Side-chain changes in a nanobody against a bacterial DUF4186 domain-containing protein

The nanobody covered a mostly helical surface of its target, a bacterial DUF4186 domain-containing protein. A stretch near the N-terminus, a helix running into a loop, and a helix near the C-terminus met there, presenting hydrophobic side chains among charged ones. All structures and binding effects described here were computed, and none was measured.

Target sequence: MLAHEEWLKIDLFTRIERSDFRMRFVPREADKQYVREKGLSVVQKHAEDFVKKRLAPAHPKNDGKQTPMRGAPKGHPVFLAQHATATCCRGCLEKWHGIPQGRELTEEEQKYVVDVLMKWIKRWQ

Starting nanobody: DVQLQESGGGLVQAGGSLRLSCAASGSIASMVSSGWWRQAPGKEREFVARIFIIGTTVLADSVKGRFTISIDSAENTLALQMNRLKPEDTAVYYCFAFNGKKYWGQGTQVTVSS

Predicted structure:
Amino acid sequence: MLAHEEWLKIDLFTRIERSDFRMRFVPREADKQYVREKGLSVVQKHAEDFVKKRLAPAHPKNDGKQTPMRGAPKGHPVFLAQHATATCCRGCLEKWHGIPQGRELTEEEQKYVVDVLMKWIKRWQ
Amino acid sequence: DVQLQESGGGLVQAGGSLRLSCAASGSIASMVSSGWWRQAPGKEREFVARIFIIGTTVLADSVKGRFTISIDSAENTLALQMNRLKPEDTAVYYCFAFNGKKYWGQGTQVTVSS
Repeated sequence: MLAHEEWLKIDLFTRIERSDFRMRFVPREADKQYVREKGLSVVQKHAEDFVKKRLAPAHPKNDGKQTPMRGAPKGHPVFLAQHATATCCRGCLEKWHGIPQGRELTEEEQKYVVDVLMKWIKRWQ
Repeated sequence: DVQLQESGGGLVQAGGSLRLSCAASGSIASMVSSGWWRQAPGKEREFVARIFIIGTTVLADSVKGRFTISIDSAENTLALQMNRLKPEDTAVYYCFAFNGKKYWGQGTQVTVSS
């Protein structure tokens, strides 16, 4: 599985996962089932929509802190992925990913975030 | 600490091409992102291009379609291919890398004559 083994070799994501706060964000069976039932293409479209609407604005409502911490069924596997990869708010994007606050995310930056989220989700399949 | 050193700057006529390189003392491929900024006389430093660790690239609107950013992992270098250069591209070009800390090179002069 490309995503799982290559993920372990990426130092950034290893460091993020080992943080006290972020190590708690792992998928439960309900999250894995949600992804299997919806399919990766649908889940990616959800991720794109969440990133565009909730994260991309120059000044997201509540600095993106409205990203829920729960996966399926009450939340979404993408929200769980966002916390697990430090892409849950603009402050985290700047600290961990080097993406500046104070302006709208470019389309390419939105694609980067979606790609990170999907790599994390695929890792658990 | 990572040290960055640019090379490949120089004088070129408008419409020409130039390739900048940035040698790194640490693994450039393991950086969260790396890229190029530039500063023209009397102006603030401005973003040119960035490449993220998973391969995603971001380019400033003013250089899209003309510039390409890439990493050569075997040589441990970051490159900026600059095509169809304009006098407005004249600046000192700085290599940049991010891995929780910010690292900058010393800069290399690019001058585009009409």

Numbering is sequential along each chain and follows no antibody scheme. All three of the binder's complementarity-determining loops (CDR1 to CDR3) touched the target, and its framework residue K64 formed a salt bridge with target E108. Each mutant was built on and compared with the working design, the best nanobody up to that point.

The first mutant, F98Y/N99Y, altered CDR3, where F98 rested against target H97 and G98 and N99 hydrogen-bonded to target R15. The pair was predicted to weaken binding greatly. No reliable binding pose emerged, so new contacts were unknown. Either larger side chain may have crowded the interface.

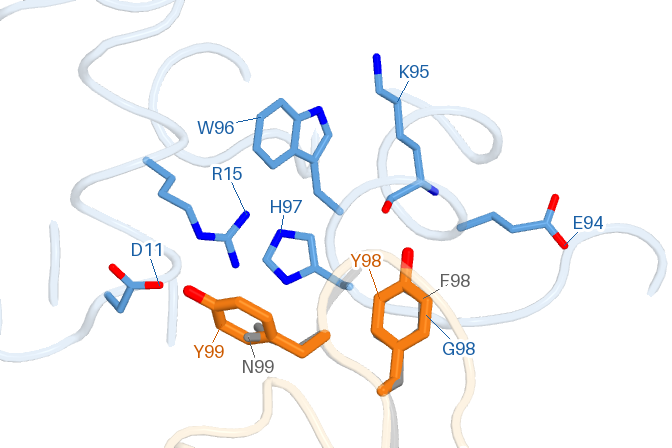
F98Y/N99Y is overlaid on the earlier pose near target R15, H97 and G98, with old side chains gray, new ones orange and target residues blue. Here and below, any dashes link polar atoms that lie close in one sampled model; only those that persist from model to model count as bonds in the text.

F52L/F98V replaced two rings: F52 in CDR2, which lay against target I99 and Y112, and F98, beside target H97 and G98. The modelled interface became much weaker. The binder could not be placed with confidence, possibly because the smaller side chains left gaps, although the two effects could not be separated.

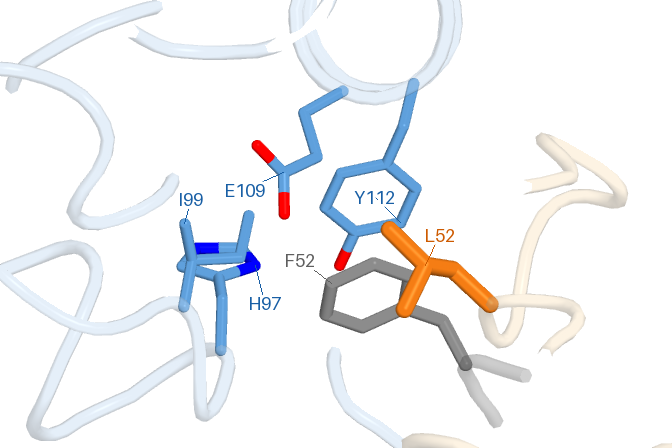
F52L is shown with target H97, I99, E109 and Y112.

T56L changed a CDR2 threonine that leaned on target Y112. For predicted binding, it was very harmful. The complex had no dependable arrangement; leucine is larger than threonine and lacks its hydroxyl, and either difference could have mattered.

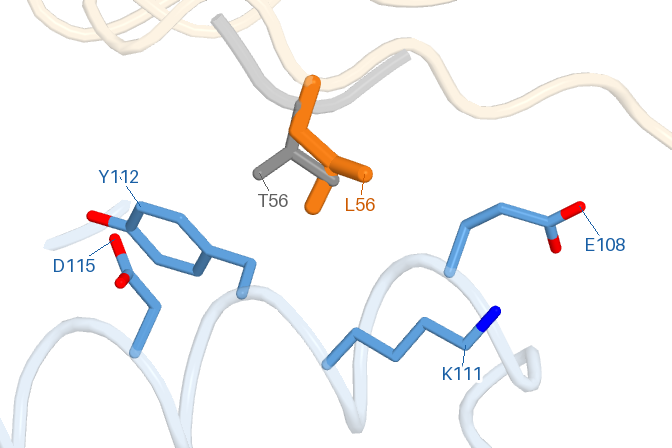
T56L is shown with target E108, K111, Y112 and D115.

I54V shortened a CDR2 side chain that touched target F13, Y112, D115, V116 and K119. Binding was predicted to fall sharply. The mutant's pose was uncertain, but such a response to losing one carbon suggested that isoleucine fitted closely against the target helix.

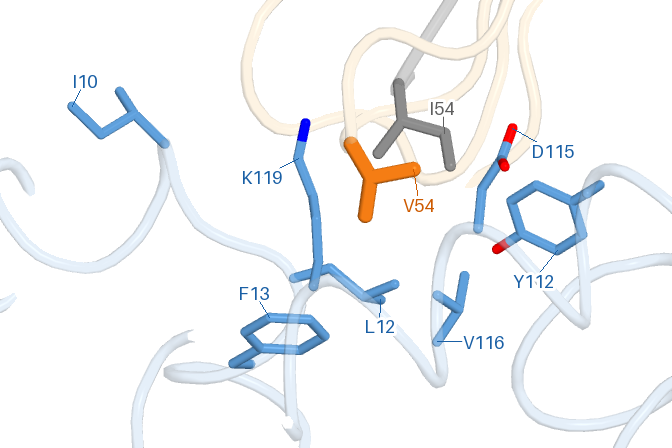
I54V is shown with target F13, Y112, D115, V116 and K119.

I53F/G100T changed I53 in CDR2, which touched target I10, and G100 in CDR3, which had no consistent partner. Under these changes, the computed interface became stronger. F53 kept target I10 and also reached L2, F13, Y112 and V116, while T100 lay against target R15 and hydrogen-bonded to it. Elsewhere, binder S30 gained a backbone-to-backbone hydrogen bond with target D11, binder N99 also bonded to that aspartate, and binder F98 met target W96, although binder I54 lost target F13. The new ring plausibly bridged hydrophobic groups from both ends of the target chain, but neither change was tested alone. Both entered the working design.

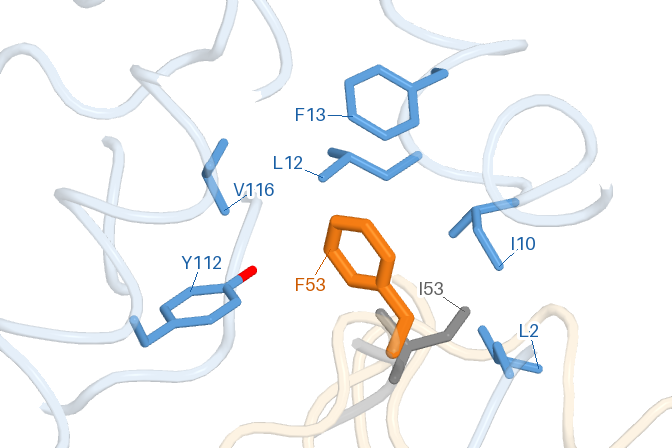
I53F is shown with target L2, I10, F13, Y112 and V116.

T100D replaced the new threonine, which both touched and hydrogen-bonded to target R15. For predicted binding, the change was beneficial. D100 stayed against the arginine without the hydrogen bond, so contacts alone did not explain the gain. General attraction between opposite charges may have contributed, though no salt bridge was seen. The working design now carried I53F/G100D.

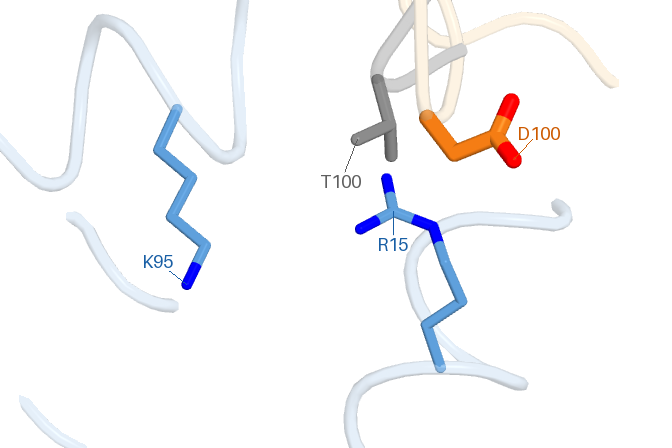
T100D is shown with target R15 and K95.

R50Y removed a CDR2 arginine that hydrogen-bonded to the backbone of target G98. It was predicted to weaken binding severely. Y50 bonded to target E109 instead. A rigid, neutral ring was perhaps a poor substitute for a flexible, positive side chain near that glutamate.

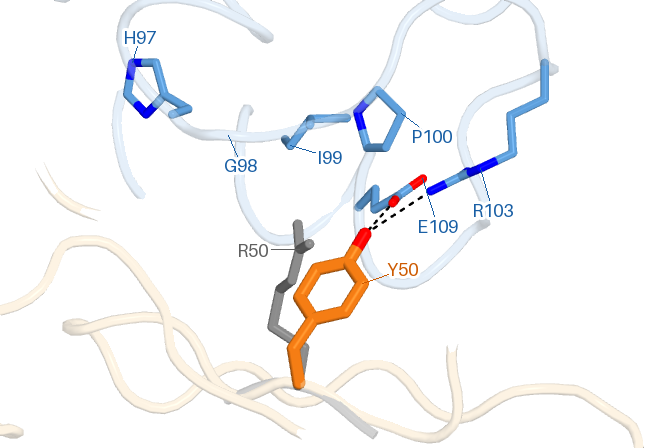
R50Y is shown with target G98, I99 and E109.

F52W/T56A enlarged the ring lying against target I99 and Y112 and trimmed the threonine beside target Y112. The modelled interface became far weaker. W52 kept both partners and added target E109, A56 made no lasting contact, and binder R50 lost its bond to target G98. The ring may have disturbed R50, or alanine may have offered too little at position 56; this mutant alone could not assign the cost.

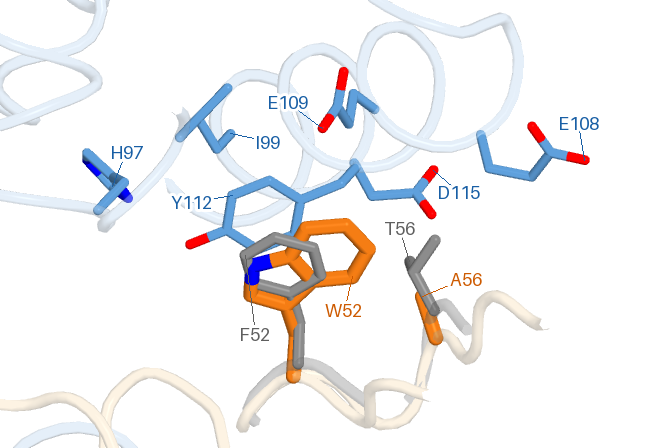
F52W/T56A is shown with target I99, E109, Y112 and D115.

F52A/T57L removed the same ring from target I99 and Y112 and replaced T57, a CDR2 residue that only grazed target E108. The pair was highly detrimental to computed binding. No trustworthy pose was obtained. Lost aromatic packing was a likely cause, though a contribution from L57 could not be excluded.

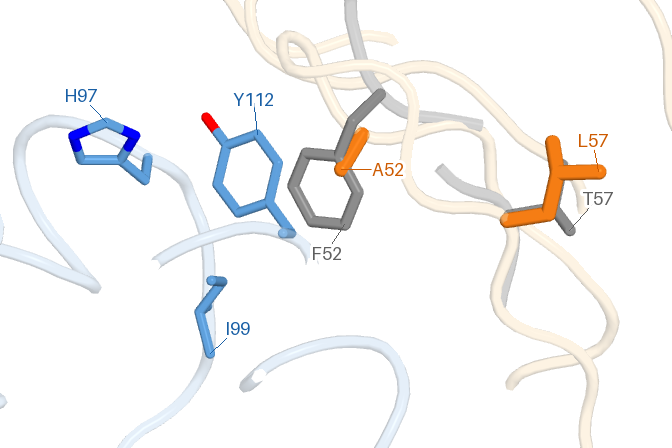
F52A/T57L is overlaid on the earlier pose beside target H97, I99 and Y112.

I54W/T57N changed the isoleucine seated on target Y112, D115, V116 and K119, along with the threonine that brushed target E108. The prediction was for much weaker binding. The binder's placement was unresolved. Tryptophan may have been too bulky where valine had seemed too small, but the accompanying asparagine left that reading tentative.

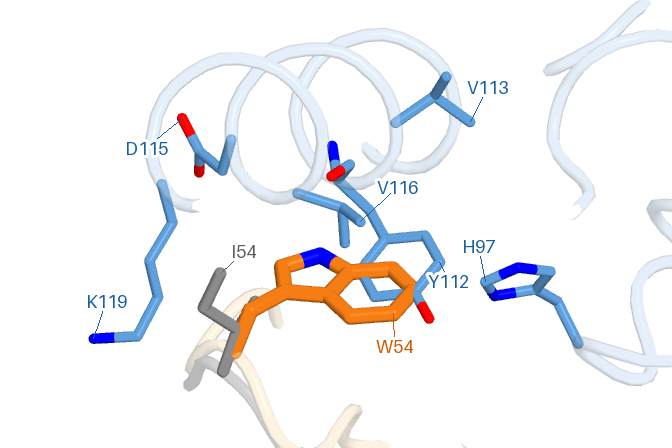
I54W is overlaid on the earlier pose beside target Y112, D115, V116 and K119.

S33V/F53Y altered S33 in CDR1, which had no stable target contact, and added a hydroxyl to F53, which sat among target I10, F13, Y112 and V116. Under this pair, the predicted interface weakened greatly. No convincing complex formed in the model. Burying a hydroxyl among hydrophobic groups could have been costly, or valine could have shifted CDR1.

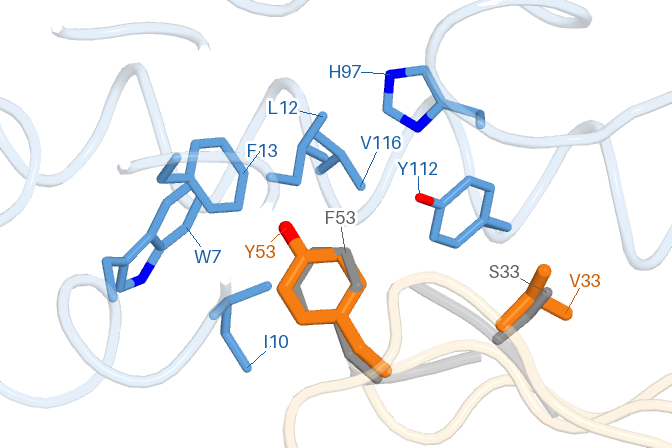
S33V/F53Y is overlaid on the earlier pose beside target I10, F13, H97, Y112 and V116.

S30Y changed the CDR1 serine whose backbone hydrogen-bonded to that of target D11. For predicted binding, it was harmful, though less so than the earlier losses. Y30 spread across target L8, K9, I10 and D11 without the backbone bond, and binder N99 lost both its hydrogen bond to target D11 and its backbone bond to target R15. The added packing apparently did not repay the loss of these polar links.

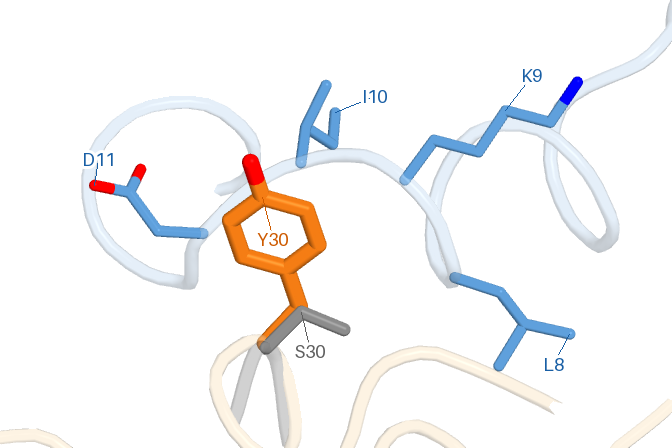
S30Y is shown with target L8, K9, I10 and D11.

V32R/S33R put two arginines into CDR1, where V32 touched target L12 and H97 and S33 had no regular partner. Binding was predicted to drop steeply. The new contacts could not be established, but two long, charged side chains were probably hard to accommodate where a compact hydrophobic one had met the target.

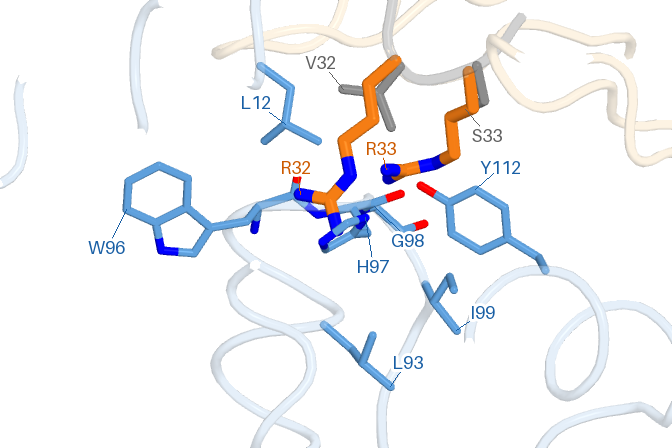
V32R/S33R is overlaid on the earlier pose beside target L12, W96 and H97.

F52W/T56S again changed the phenylalanine against target I99 and Y112 and the threonine against target Y112. The computed interface became neither clearly stronger nor weaker, and the working design was retained. W52 held both partners, S56 lightly brushed target D115, binder F53 gained target W7, and binder R50 again lost its bond to target G98. This mutant differed from F52W/T56A only by a hydroxyl at position 56, which suggested that a small polar residue was useful there. It also indicated that tryptophan and the missing R50 bond could be tolerated.

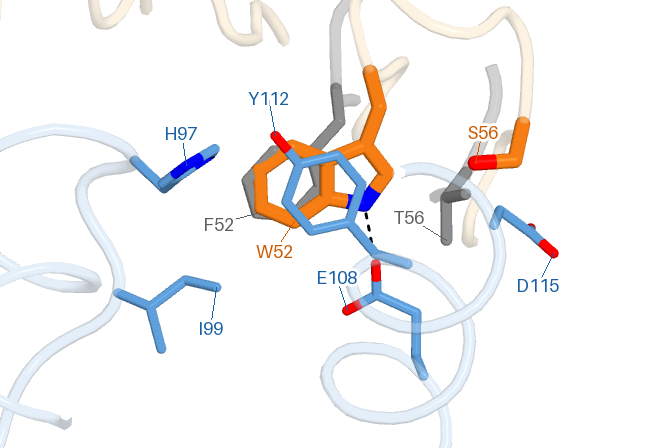
F52W/T56S is shown with target I99, Y112 and D115.

V32E/F53V placed an acid at the valine touching target L12 and H97 and removed the ring that met target I10, F13, Y112 and V116. For modelled binding, the combination was very damaging. It yielded no reliable pose. A partly buried charge, reduced hydrophobic contact or both could have been responsible.

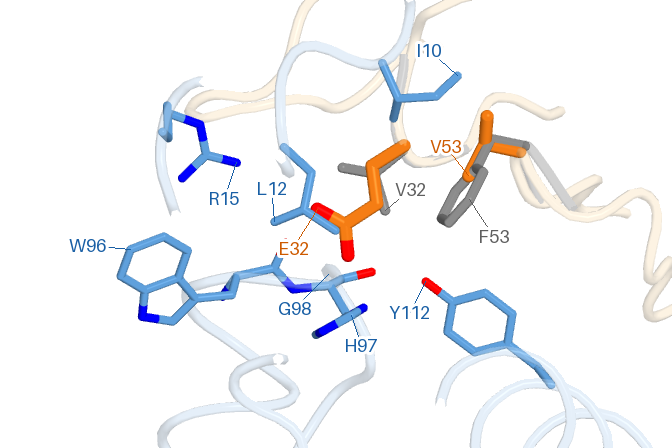
V32E/F53V is overlaid on the earlier pose beside target I10, L12, H97 and Y112.

V58P changed a CDR2 valine that rested on target E108. It was predicted to weaken binding markedly. P58 still touched that glutamate, so the contacts offered no explanation. Proline restricts the backbone and lacks an amide hydrogen, which may have strained this part of the binder.

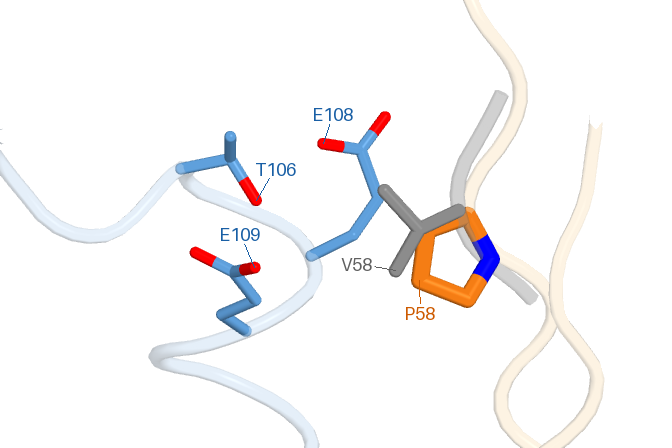
V58P is shown with target T106, E108 and E109.

F52V exchanged the ring against target I99 and Y112 for a small branched side chain. The predicted interface became much weaker. No pose could be assigned with confidence. This single change agreed with the paired mutants carrying leucine or alanine here, supporting the inference that position 52 needed a large aromatic surface.

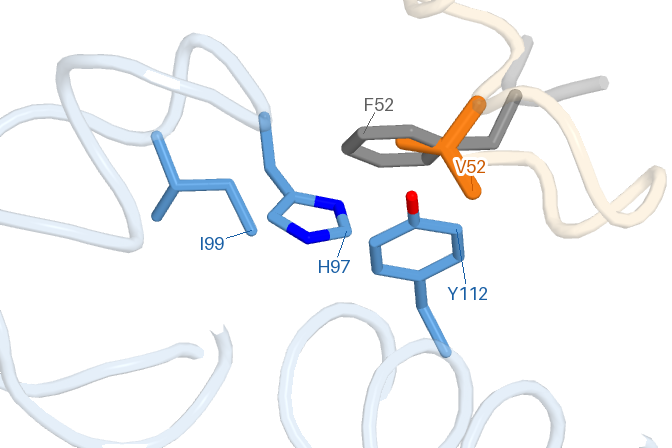
F52V is overlaid on the earlier pose beside target H97, I99 and Y112.

The best design overall carried I53F/G100D, reached through I53F/G100T and then T100D. Its predicted binding was far better than that of the starting nanobody, although confidence in its modelled interface was only moderate.

Final nanobody: DVQLQESGGGLVQAGGSLRLSCAASGSIASMVSSGWWRQAPGKEREFVARIFFIGTTVLADSVKGRFTISIDSAENTLALQMNRLKPEDTAVYYCFAFNDKKYWGQGTQVTVSS

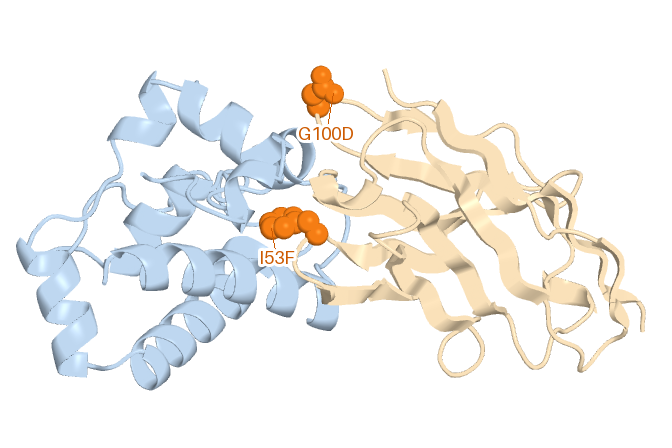
The final complex is shown with the target pale blue, the binder pale orange and the changed side chains, F53 and D100, as orange spheres.

Taken together, the predictions favored a hydrophobic CDR2 core: an aromatic residue at binder position 52 against target I99 and Y112, phenylalanine at 53 among target I10, F13, Y112 and V116, and isoleucine at 54 along the helix bearing target Y112 to K119. Nearby, they favored arginine over tyrosine at 50, a small hydroxyl-bearing residue at 56 and valine over proline at 58. In CDR3, aspartate was preferred to threonine at 100, beside target R15. The favored design also retained packing by binder V32 and F98 around target H97, hydrogen bonds from binder S30 and N99 to target D11, and the untested salt bridge from binder K64 to target E108.

The predictions argued against shrinking binder positions 52 or 54, placing leucine or alanine at 56, and adding a bulky ring at 30. Charge at 32, tyrosine or valine at 53, tryptophan at 54 and the replacements at 98 and 99 also appeared best avoided, with less certainty because each was examined only alongside another change.